# Designing a minibinder for an ECF sigma factor

The target is an RNA polymerase sigma-70 factor of the ECF subfamily, from Sphingobacteriaceae.

Target sequence: MDDSQLVLQFKAGNEAAYKALFDRFNKRLLYVAEGIVYDRNLAEDIVQEVFWKLWDRRVHFNEVQSIRAFLYLSVKNACRNHYKHEKVIEKYRARQGEPIEDDVVLSKIIEAEVMESLYHAIEKLPTGCREVVHLRYFEGMSIQEVAEQLNISVNTVKTQKMRALRSLRLQLRTLSVGMALLIELLLMVK

Starting binder sequence: MPVPEEERKPPTKKELKKIEKILKKIGKNKNSKKIYPSKKELKDVKTLTNILENMPGELAIKILKKAVDKAQPRYLPLLEHIYIIFRIKYEP

Modelled complex:
Amino acid sequence: MDDSQLVLQFKAGNEAAYKALFDRFNKRLLYVAEGIVYDRNLAEDIVQEVFWKLWDRRVHFNEVQSIRAFLYLSVKNACRNHYKHEKVIEKYRARQGEPIEDDVVLSKIIEAEVMESLYHAIEKLPTGCREVVHLRYFEGMSIQEVAEQLNISVNTVKTQKMRALRSLRLQLRTLSVGMALLIELLLMVK
Amino acid sequence: MPVPEEERKPPTKKELKKIEKILKKIGKNKNSKKIYPSKKELKDVKTLTNILENMPGELAIKILKKAVDKAQPRYLPLLEHIYIIFRIKYEP
């Protein structure tokens, strides 16, 4: 189901389309919310609240990008409200003494989008390539250490690494972290 | 748009001074109890990243390694991911 069809079905009240939107965005929203309120259970409540608001307003959305912008703005606002009026406010004020800044929220949104792009690209890799990328780049193992861990030859690790990098480089070719920051700023201000 | 590797140029002297200033700043305030970067600190990371995207990839990776090694914990979720992305994109 492409994005246009997904939004059309969502506007019509299709619950499967609503679940598809939830599955698509919930991890990113949870990452942002948890990074602001420092409480996993509260963050989960906030994400649920935000999706209930999305459902209530479903007829107003014509494209996925508008839904994405609404979701992030709503998470920011919900976190700010809970931070201001709940027991969590007292805990975070004592620790930090400052209200939530828009740039902190924006940084978390950018991290979530960058993480999703990277992990999405890695998930497309064959299993052998994915294991090599994980051990090499996320765990910091040398090529020799990867070979020993996976019980394969050093030459096989090198081959799997180069296949993985070729694929990842194509998928990440246009990703600029600085440009992503600018684009997200423009989308979120609206 | 990322600059193609063959069009990437060594950093200017002015850019090098800015990188050094940022690297010092991300290592400072070891007594800070903040667990996320401030607005000003996030702008420093953005500035660093913009400069690094326009220089030769191997040099950018070395500077990012240094940044990760020097940085206070509050910077590490962001810097670690940027470091992984640069290694994937630009490592030989």
């Amino acid at each position: 189901m492409d994005d246009s069809q997904l939004v059309l079905q969502f506007k019509a009240g299709n619950e499967a389309a609503y679940k598809a939107l939830f599955d698509r965005f919930n991890k990113r929203l949870l990452y942002v919310a948890e990074g602001i309120v420092y409480d996993r259970n509260l963050a989960e409540d906030i994400v649920q609240e935000v999706f209930w608001k999305l459902w209530d307003r479903r007829v107003h959305f014509n494209e996925v990008q508008s839904i994405r912008a609404f979701l992030y703005l709503s998470v920011k606002n919900a976190c700010r409200n809970h931070y201001k009026h709940e027991k969590v406010i007292e805990k975070y004020r004592a620790r930090q003494g400052e209200p939530i800044e828009d740039d902190v929220v924006l940084s978390k949104i950018i991290e979530a989008e960058v993480m999703e792009s990277l992990y999405h690209a890695i998930e497309k890799l064959p299993t052998g390539c994915r294991e090599v990328v994980h051990l090499r780049y996320f765990e910091g193992m040398s090529i020799q250490e990867v070979a020993e861990q996976l019980n394969i030859s050093v030459n096989t690790v090198k081959t799997q690494k180069m296949r993985a990098l070729r694929s990842l480089r194509l998928q990440l070719r246009t990703l600029s972290v600085g440009m992503a920051l600018l684009i997200e700023l423009l989308l979120m201000v609206k | 748009m990322p600059v193609p590797e063959e069009e990437r140029k060594p950093p200017t002297k002015k850019e090098l001074k800015k990188i050094e200033k940022i690297l010092k700043k991300i290592g400072k305030n070891k007594n800070s109890k903040k667990i996320y970067p401030s607005k000003k600190e996030l702008k420093d990371v953005k500035t660093l990243t913009n400069i690094l995207e326009n220089m030769p990839g191997e040099l950018a990776i070395k500077i990012l390694k240094k940044a990760v090694d020097k940085a206070q914990p509050r910077y590490l979720p962001l810097l670690e991911h940027i470091y992984i992305i640069f290694r994937i994109k630009y490592e030989p």

All structures and binding outcomes here are predictions, with no laboratory measurement behind them.

## The binder's fourth and second helices

Problem: What does the binder mutation Arg87Gly do in helix 4?

Solution: It gives a poorer predicted binder than the starting design. Although near the like charge of target Arg136, Arg87 rests against target Tyr137 and hydrogen-bonds to its backbone. The variant has no reliable pose, plausibly because glycine removes that packing and loosens the helix.

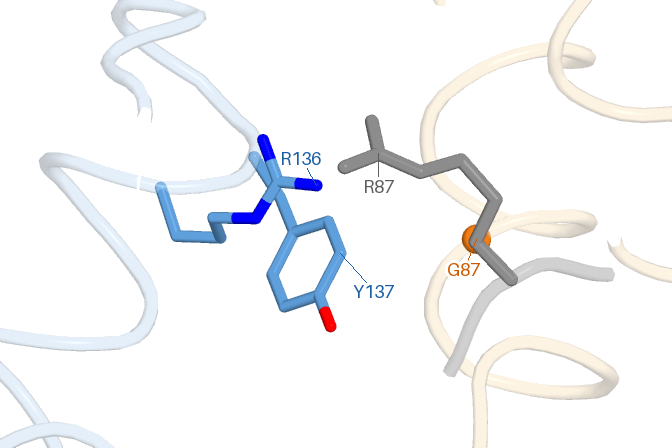
Arg87Gly is shown with the old side chain gray, the new residue orange, and target Arg136 and Tyr137 blue. In every panel, a dashed line is a polar contact in that particular model; the description keeps to bonds found in a majority of the models.

Problem: How does Asn50Tyr+Ile88Tyr fare?

Solution: This is a much poorer predicted binder, with no dependable placement. Asn50 only grazes target Gly178, whereas Ile88 nestles among target Tyr137, Leu165 and Leu168. Tyrosine may be too bulky for that pocket, though the two mutations are not separated.

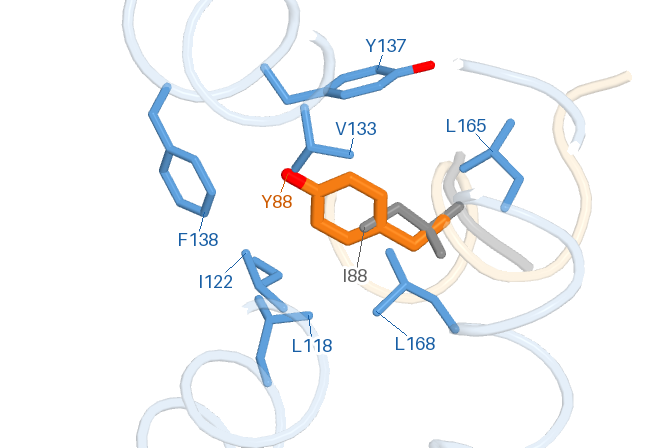
Ile88Tyr appears among target Tyr137, Leu165 and Leu168.

Problem: What follows from Ser38Thr+Lys46Phe?

Solution: The pair makes a better predicted binder and becomes the incumbent. Thr38 brushes target Asp103, where serine had no steady partner. Lys46 lay against target Leu181, but Phe46 holds no lasting contact. The pose shifts: binder Thr49 and Leu78 gain packing with target Leu175 and Val114, while binder Glu53 trades target Ser176 for Thr174. The benefit may come from this repositioning.

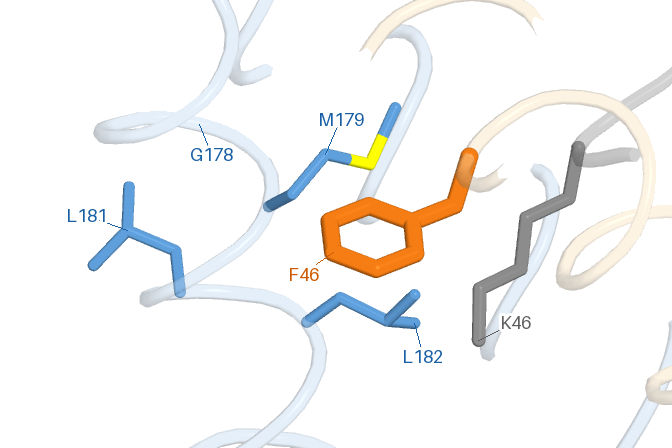
Lys46Phe is drawn beside target Gly178, Met179, Leu181 and Leu182.

Problem: What happens with Thr49Arg+Glu53Leu+Ile82Met?

Solution: A far poorer predicted binder results, without a settled pose. In the incumbent, Thr49 and Ile82 both touch target Leu175, and Glu53 touches target Thr174. A long, charged arginine may suit that leucine badly, but any of the mutations could contribute.

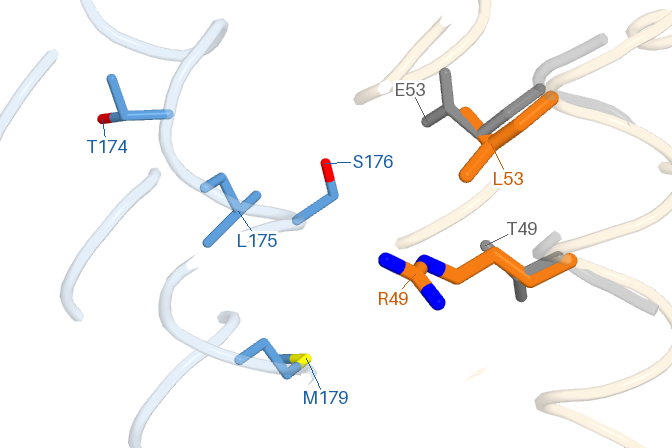
Thr49Arg+Glu53Leu is shown near target Thr174, Leu175 and Ser176.

## The binder's loop and helical faces

Problem: How does Tyr36Met+Arg87Leu compare with the incumbent?

Solution: It is an about equally good predicted binder, and the incumbent stays. Met36 gives up tyrosine's hydrogen bonds to target Tyr38 and the Gly35 backbone, but still meets target Val104 and Lys108 and adds Ser107. Leu87 keeps the packing against target Tyr137, shedding both the hydrogen bond and the like charge near target Arg136. Other contacts also change, and gains and losses seem to cancel.

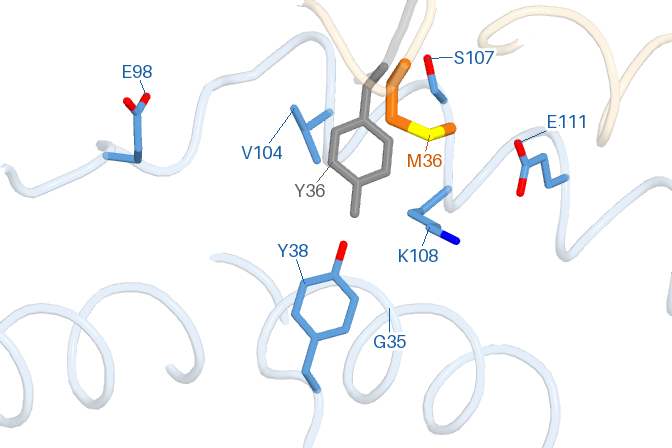
Tyr36Met appears with target Tyr38, Val104, Ser107 and Lys108.

Problem: What is the effect of Glu53Pro+Ile85Val?

Solution: The variant is a much poorer predicted binder and cannot be placed reliably. Glu53 had contacted target Thr174, and Ile85 target Leu118. Proline may disrupt helix 2, while the shorter valine may leave a hydrophobic gap.

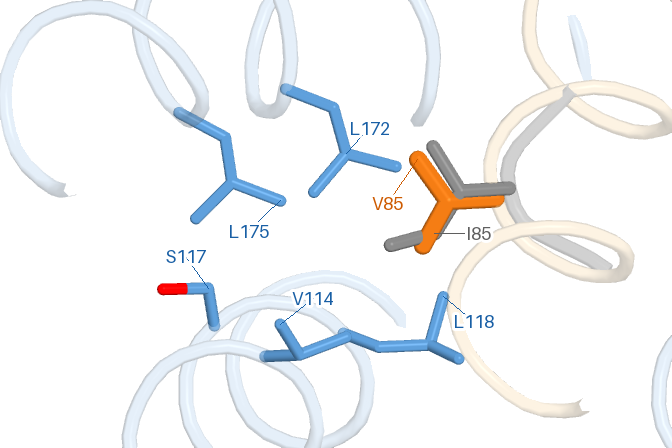
Ile85Val is drawn with target Leu118, Leu172 and Leu175.

Problem: What about Glu53Gln alone?

Solution: It makes a poorer predicted binder. Glutamate leaned on target Thr174, whereas glutamine only skims target Ser176 and Val177. Binder Lys89 gains a hydrogen bond to the backbone of target Leu172, but binder Thr49, Leu78 and Ile82 lose packing. The contacts do not show why removing the charge has this effect.

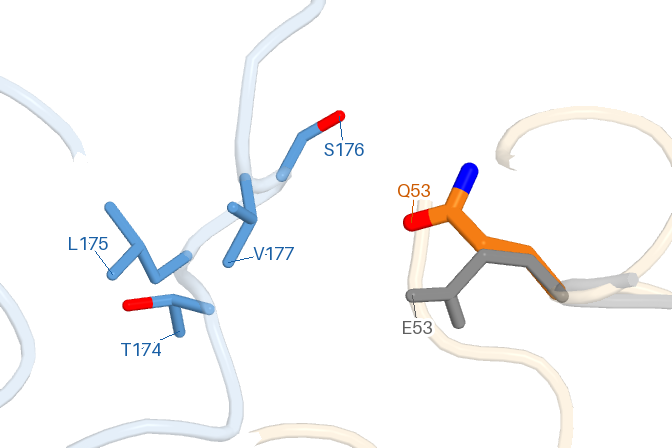
Glu53Gln is shown beside target Thr174, Ser176 and Val177.

Problem: Where does Lys39Ser+Leu78Tyr+Lys89Glu lead?

Solution: It leads to a far poorer predicted binder of uncertain pose. Lys39 had packed against target Leu106, Leu78 against target Ile110 and Val114, and Lys89 against target Leu172. The lysines make their hydrogen bonds through the backbone, so disturbed packing or lost positive charge is a likelier cause, with no single mutation identifiable.

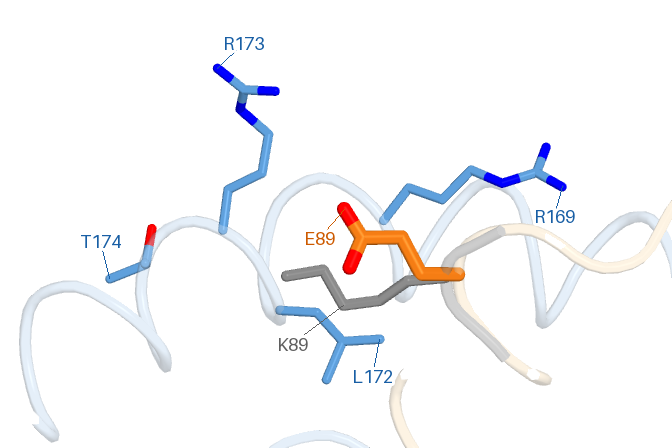
Lys89Glu appears near target Arg169, Leu172 and Arg173.

Problem: What does Tyr36Phe+Ile88Arg+Lys89Asn produce?

Solution: It produces a much poorer predicted binder with no trustworthy pose. Phe36 lacks tyrosine's hydrogen-bonding hydroxyl, and Asn89 shortens the chain that lay against target Leu172. Arg88 brings charge to a site lined by target Leu165, Leu168 and Leu172, a plausible but unproven cause.

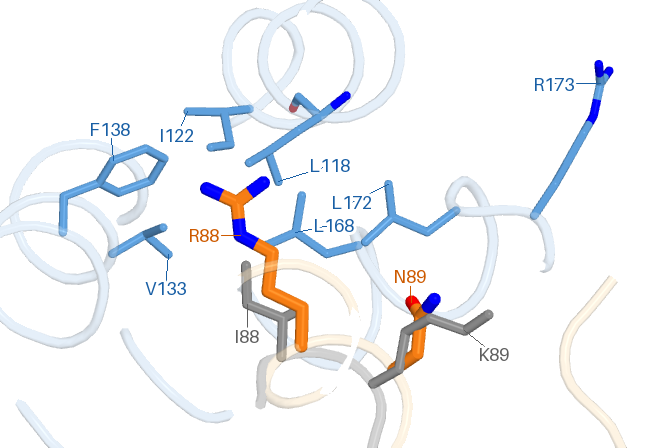
Ile88Arg+Lys89Asn is overlaid on the incumbent's pose near target Leu118, Leu168 and Leu172.

Problem: How does Ile35Val+Ile88Phe turn out?

Solution: This too is a far poorer predicted binder, and its position is unresolved. Ile35 scarcely reaches target Gln96, so suspicion falls on the tightly surrounded Ile88. Phenylalanine is also hydrophobic, suggesting that the pocket selects for size and shape as well.

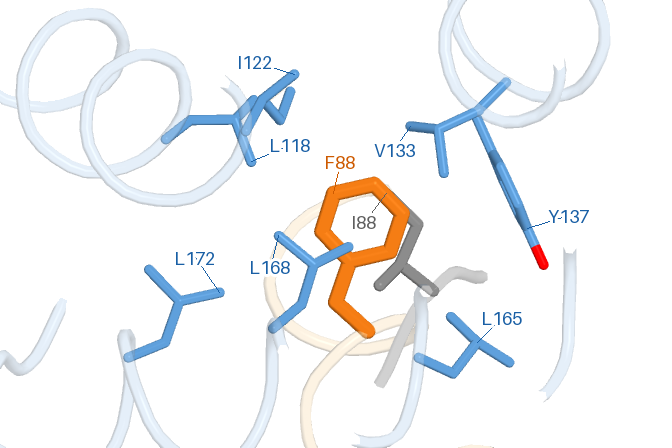
Ile88Phe is drawn among target Tyr137, Leu165, Leu168 and Leu172.

Problem: What does the reversion Phe46Lys do?

Solution: Restoring lysine yields a poorer predicted binder. Lys46 meets target Leu181 and Leu182, where phenylalanine had no steady contact, and the pose shifts. Binder Glu53 regains hydrogen bonds, while binder Thr49 and Leu78 lose target Leu175 and Ile110. Since Thr38 remains, the comparison supports Phe46 itself, perhaps through its effect on the pose.

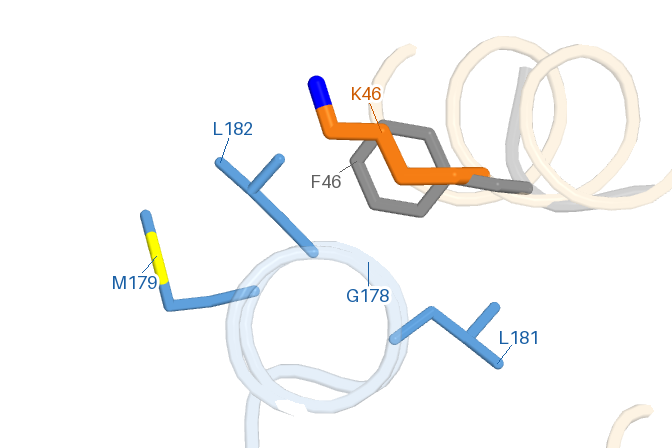
Phe46Lys is shown beside target Leu181 and Leu182.

Problem: What comes of His81Tyr+Ile82Leu?

Solution: The outcome is a poorer predicted binder. His81 touches target Met115 and Tyr119 and hydrogen-bonds to the latter. Tyrosine keeps Met115 but exchanges Tyr119 for target Phe138. Leu82 loses isoleucine's contact with target Leu175 and hardly reaches target Met179. These losses, with others along binder helix 2, may explain the decline.

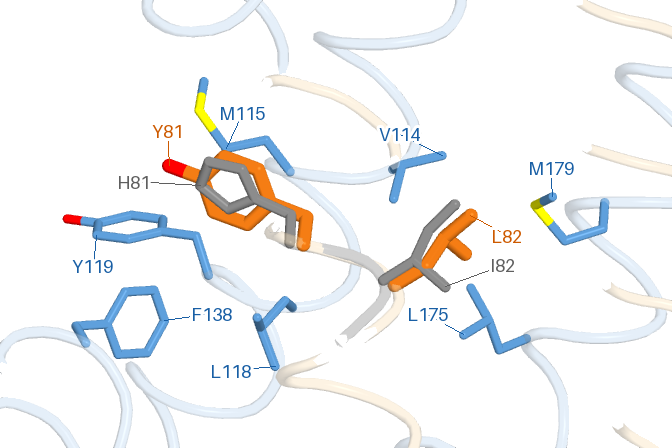
His81Tyr+Ile82Leu appears with target Met115, Tyr119, Phe138 and Leu175.

## Around target Ser107, Met115 and Tyr137

Problem: How does the loop mutation Pro37Met fare?

Solution: It gives a far better predicted binder, the new incumbent. Proline only grazed target Asp103 and Ser107, whereas the Met37 backbone hydrogen-bonds to Ser107. Proline has no backbone NH, so removing it may matter more than adding methionine. Binder Pro2, Ile35 and Phe46 also gain packing with target Arg173, Tyr38 and Ile110, respectively, although some contacts with target Thr174 and Leu175 go.

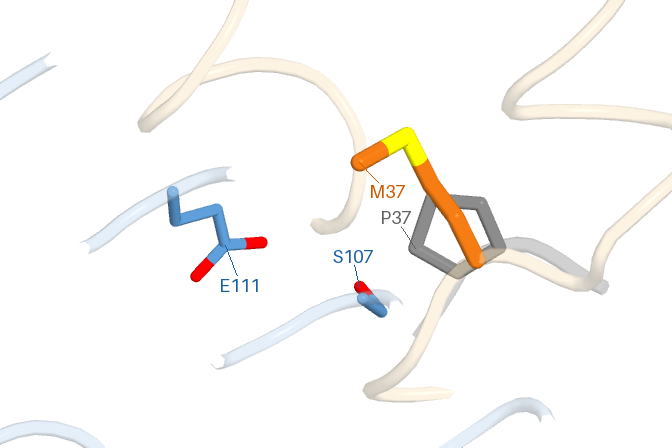
Pro37Met is drawn beside target Ser107 and Glu111.

Problem: What changes with Ile35Asp+Asn50Ala+Pro77Lys?

Solution: The variant is a better predicted binder and takes over as incumbent. Asp35 hydrogen-bonds to target Tyr38, which isoleucine had packed against. Lys77 lies against target Met115, whereas proline met target Glu111. Position 50 has no steady contact before or after. The new bond or a more regular helix 4 could help, but neither is isolated.

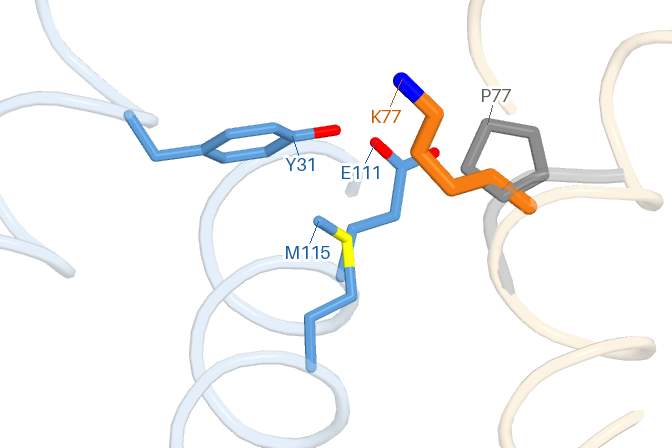
Pro77Lys is shown with target Tyr31, Glu111 and Met115.

Problem: What results from Tyr36Ile+Ile88Gln?

Solution: A much poorer predicted binder emerges, lacking a convincing pose. In the incumbent, Tyr36 hydrogen-bonds to target Glu101 and rests on target Asp103 and Val104. Isoleucine cannot make that bond, and Gln88 puts a polar amide beside target Leu165 and Leu168. Either mutation could be costly.

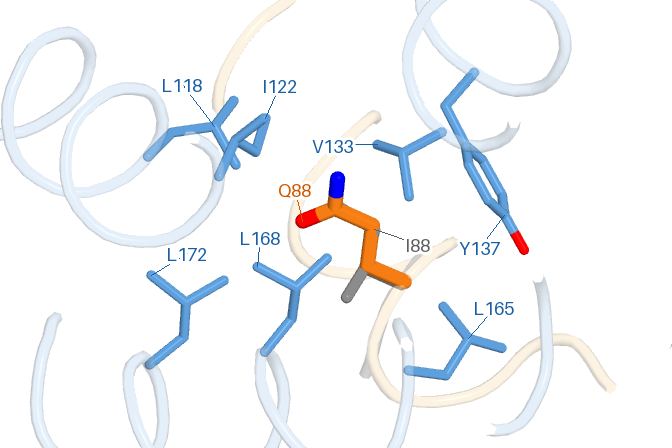
Ile88Gln is overlaid on the incumbent's pose among target Tyr137, Leu165 and Leu168.

## The whole interface

The best design carries Ile35Asp+Pro37Met+Ser38Thr+Lys46Phe+Asn50Ala+Pro77Lys. It is a far better predicted binder than the start, with a confidently modelled interface.

Final binder sequence: MPVPEEERKPPTKKELKKIEKILKKIGKNKNSKKDYMTKKELKDVFTLTAILENMPGELAIKILKKAVDKAQPRYLKLLEHIYIIFRIKYEP

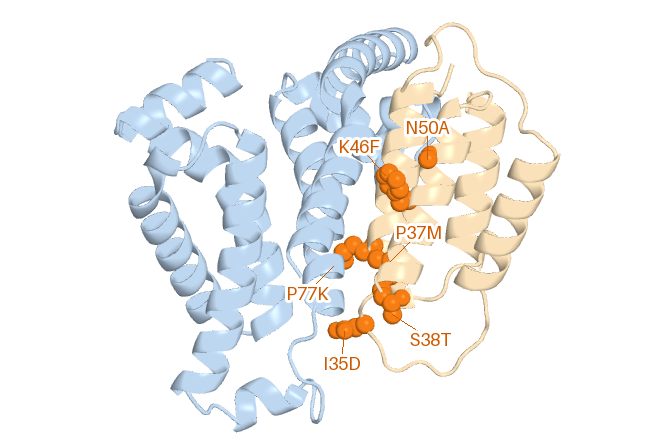
The final complex shows the target in pale blue, the binder in pale orange and the mutated side chains as orange spheres.

The predictions favor a binder whose helix 4 presents aliphatic side chains: Leu78 to target Ile110 and Val114, Ile84 and Ile85 to target Leu118, and Ile88 to target Tyr137, Leu165 and Leu168. Polar contacts border this strip. Binder His81 hydrogen-bonds to target Tyr119, binder Glu91 forms salt bridges with target Arg136 and Lys161, and the binder's backbone bonds to target Arg169.

Elsewhere on the binder, they favor a residue at 37 whose backbone can bond to target Ser107, and phenylalanine over lysine at 46. Position 87 appears to need a side chain that packs against target Tyr137, charged or not.

They argue against proline at 37, glycine at 87 and glutamine in place of Glu53. Aromatic, charged or polar replacements for Ile88 also look best avoided: every such variant is a far poorer predicted binder, although each carries other mutations too.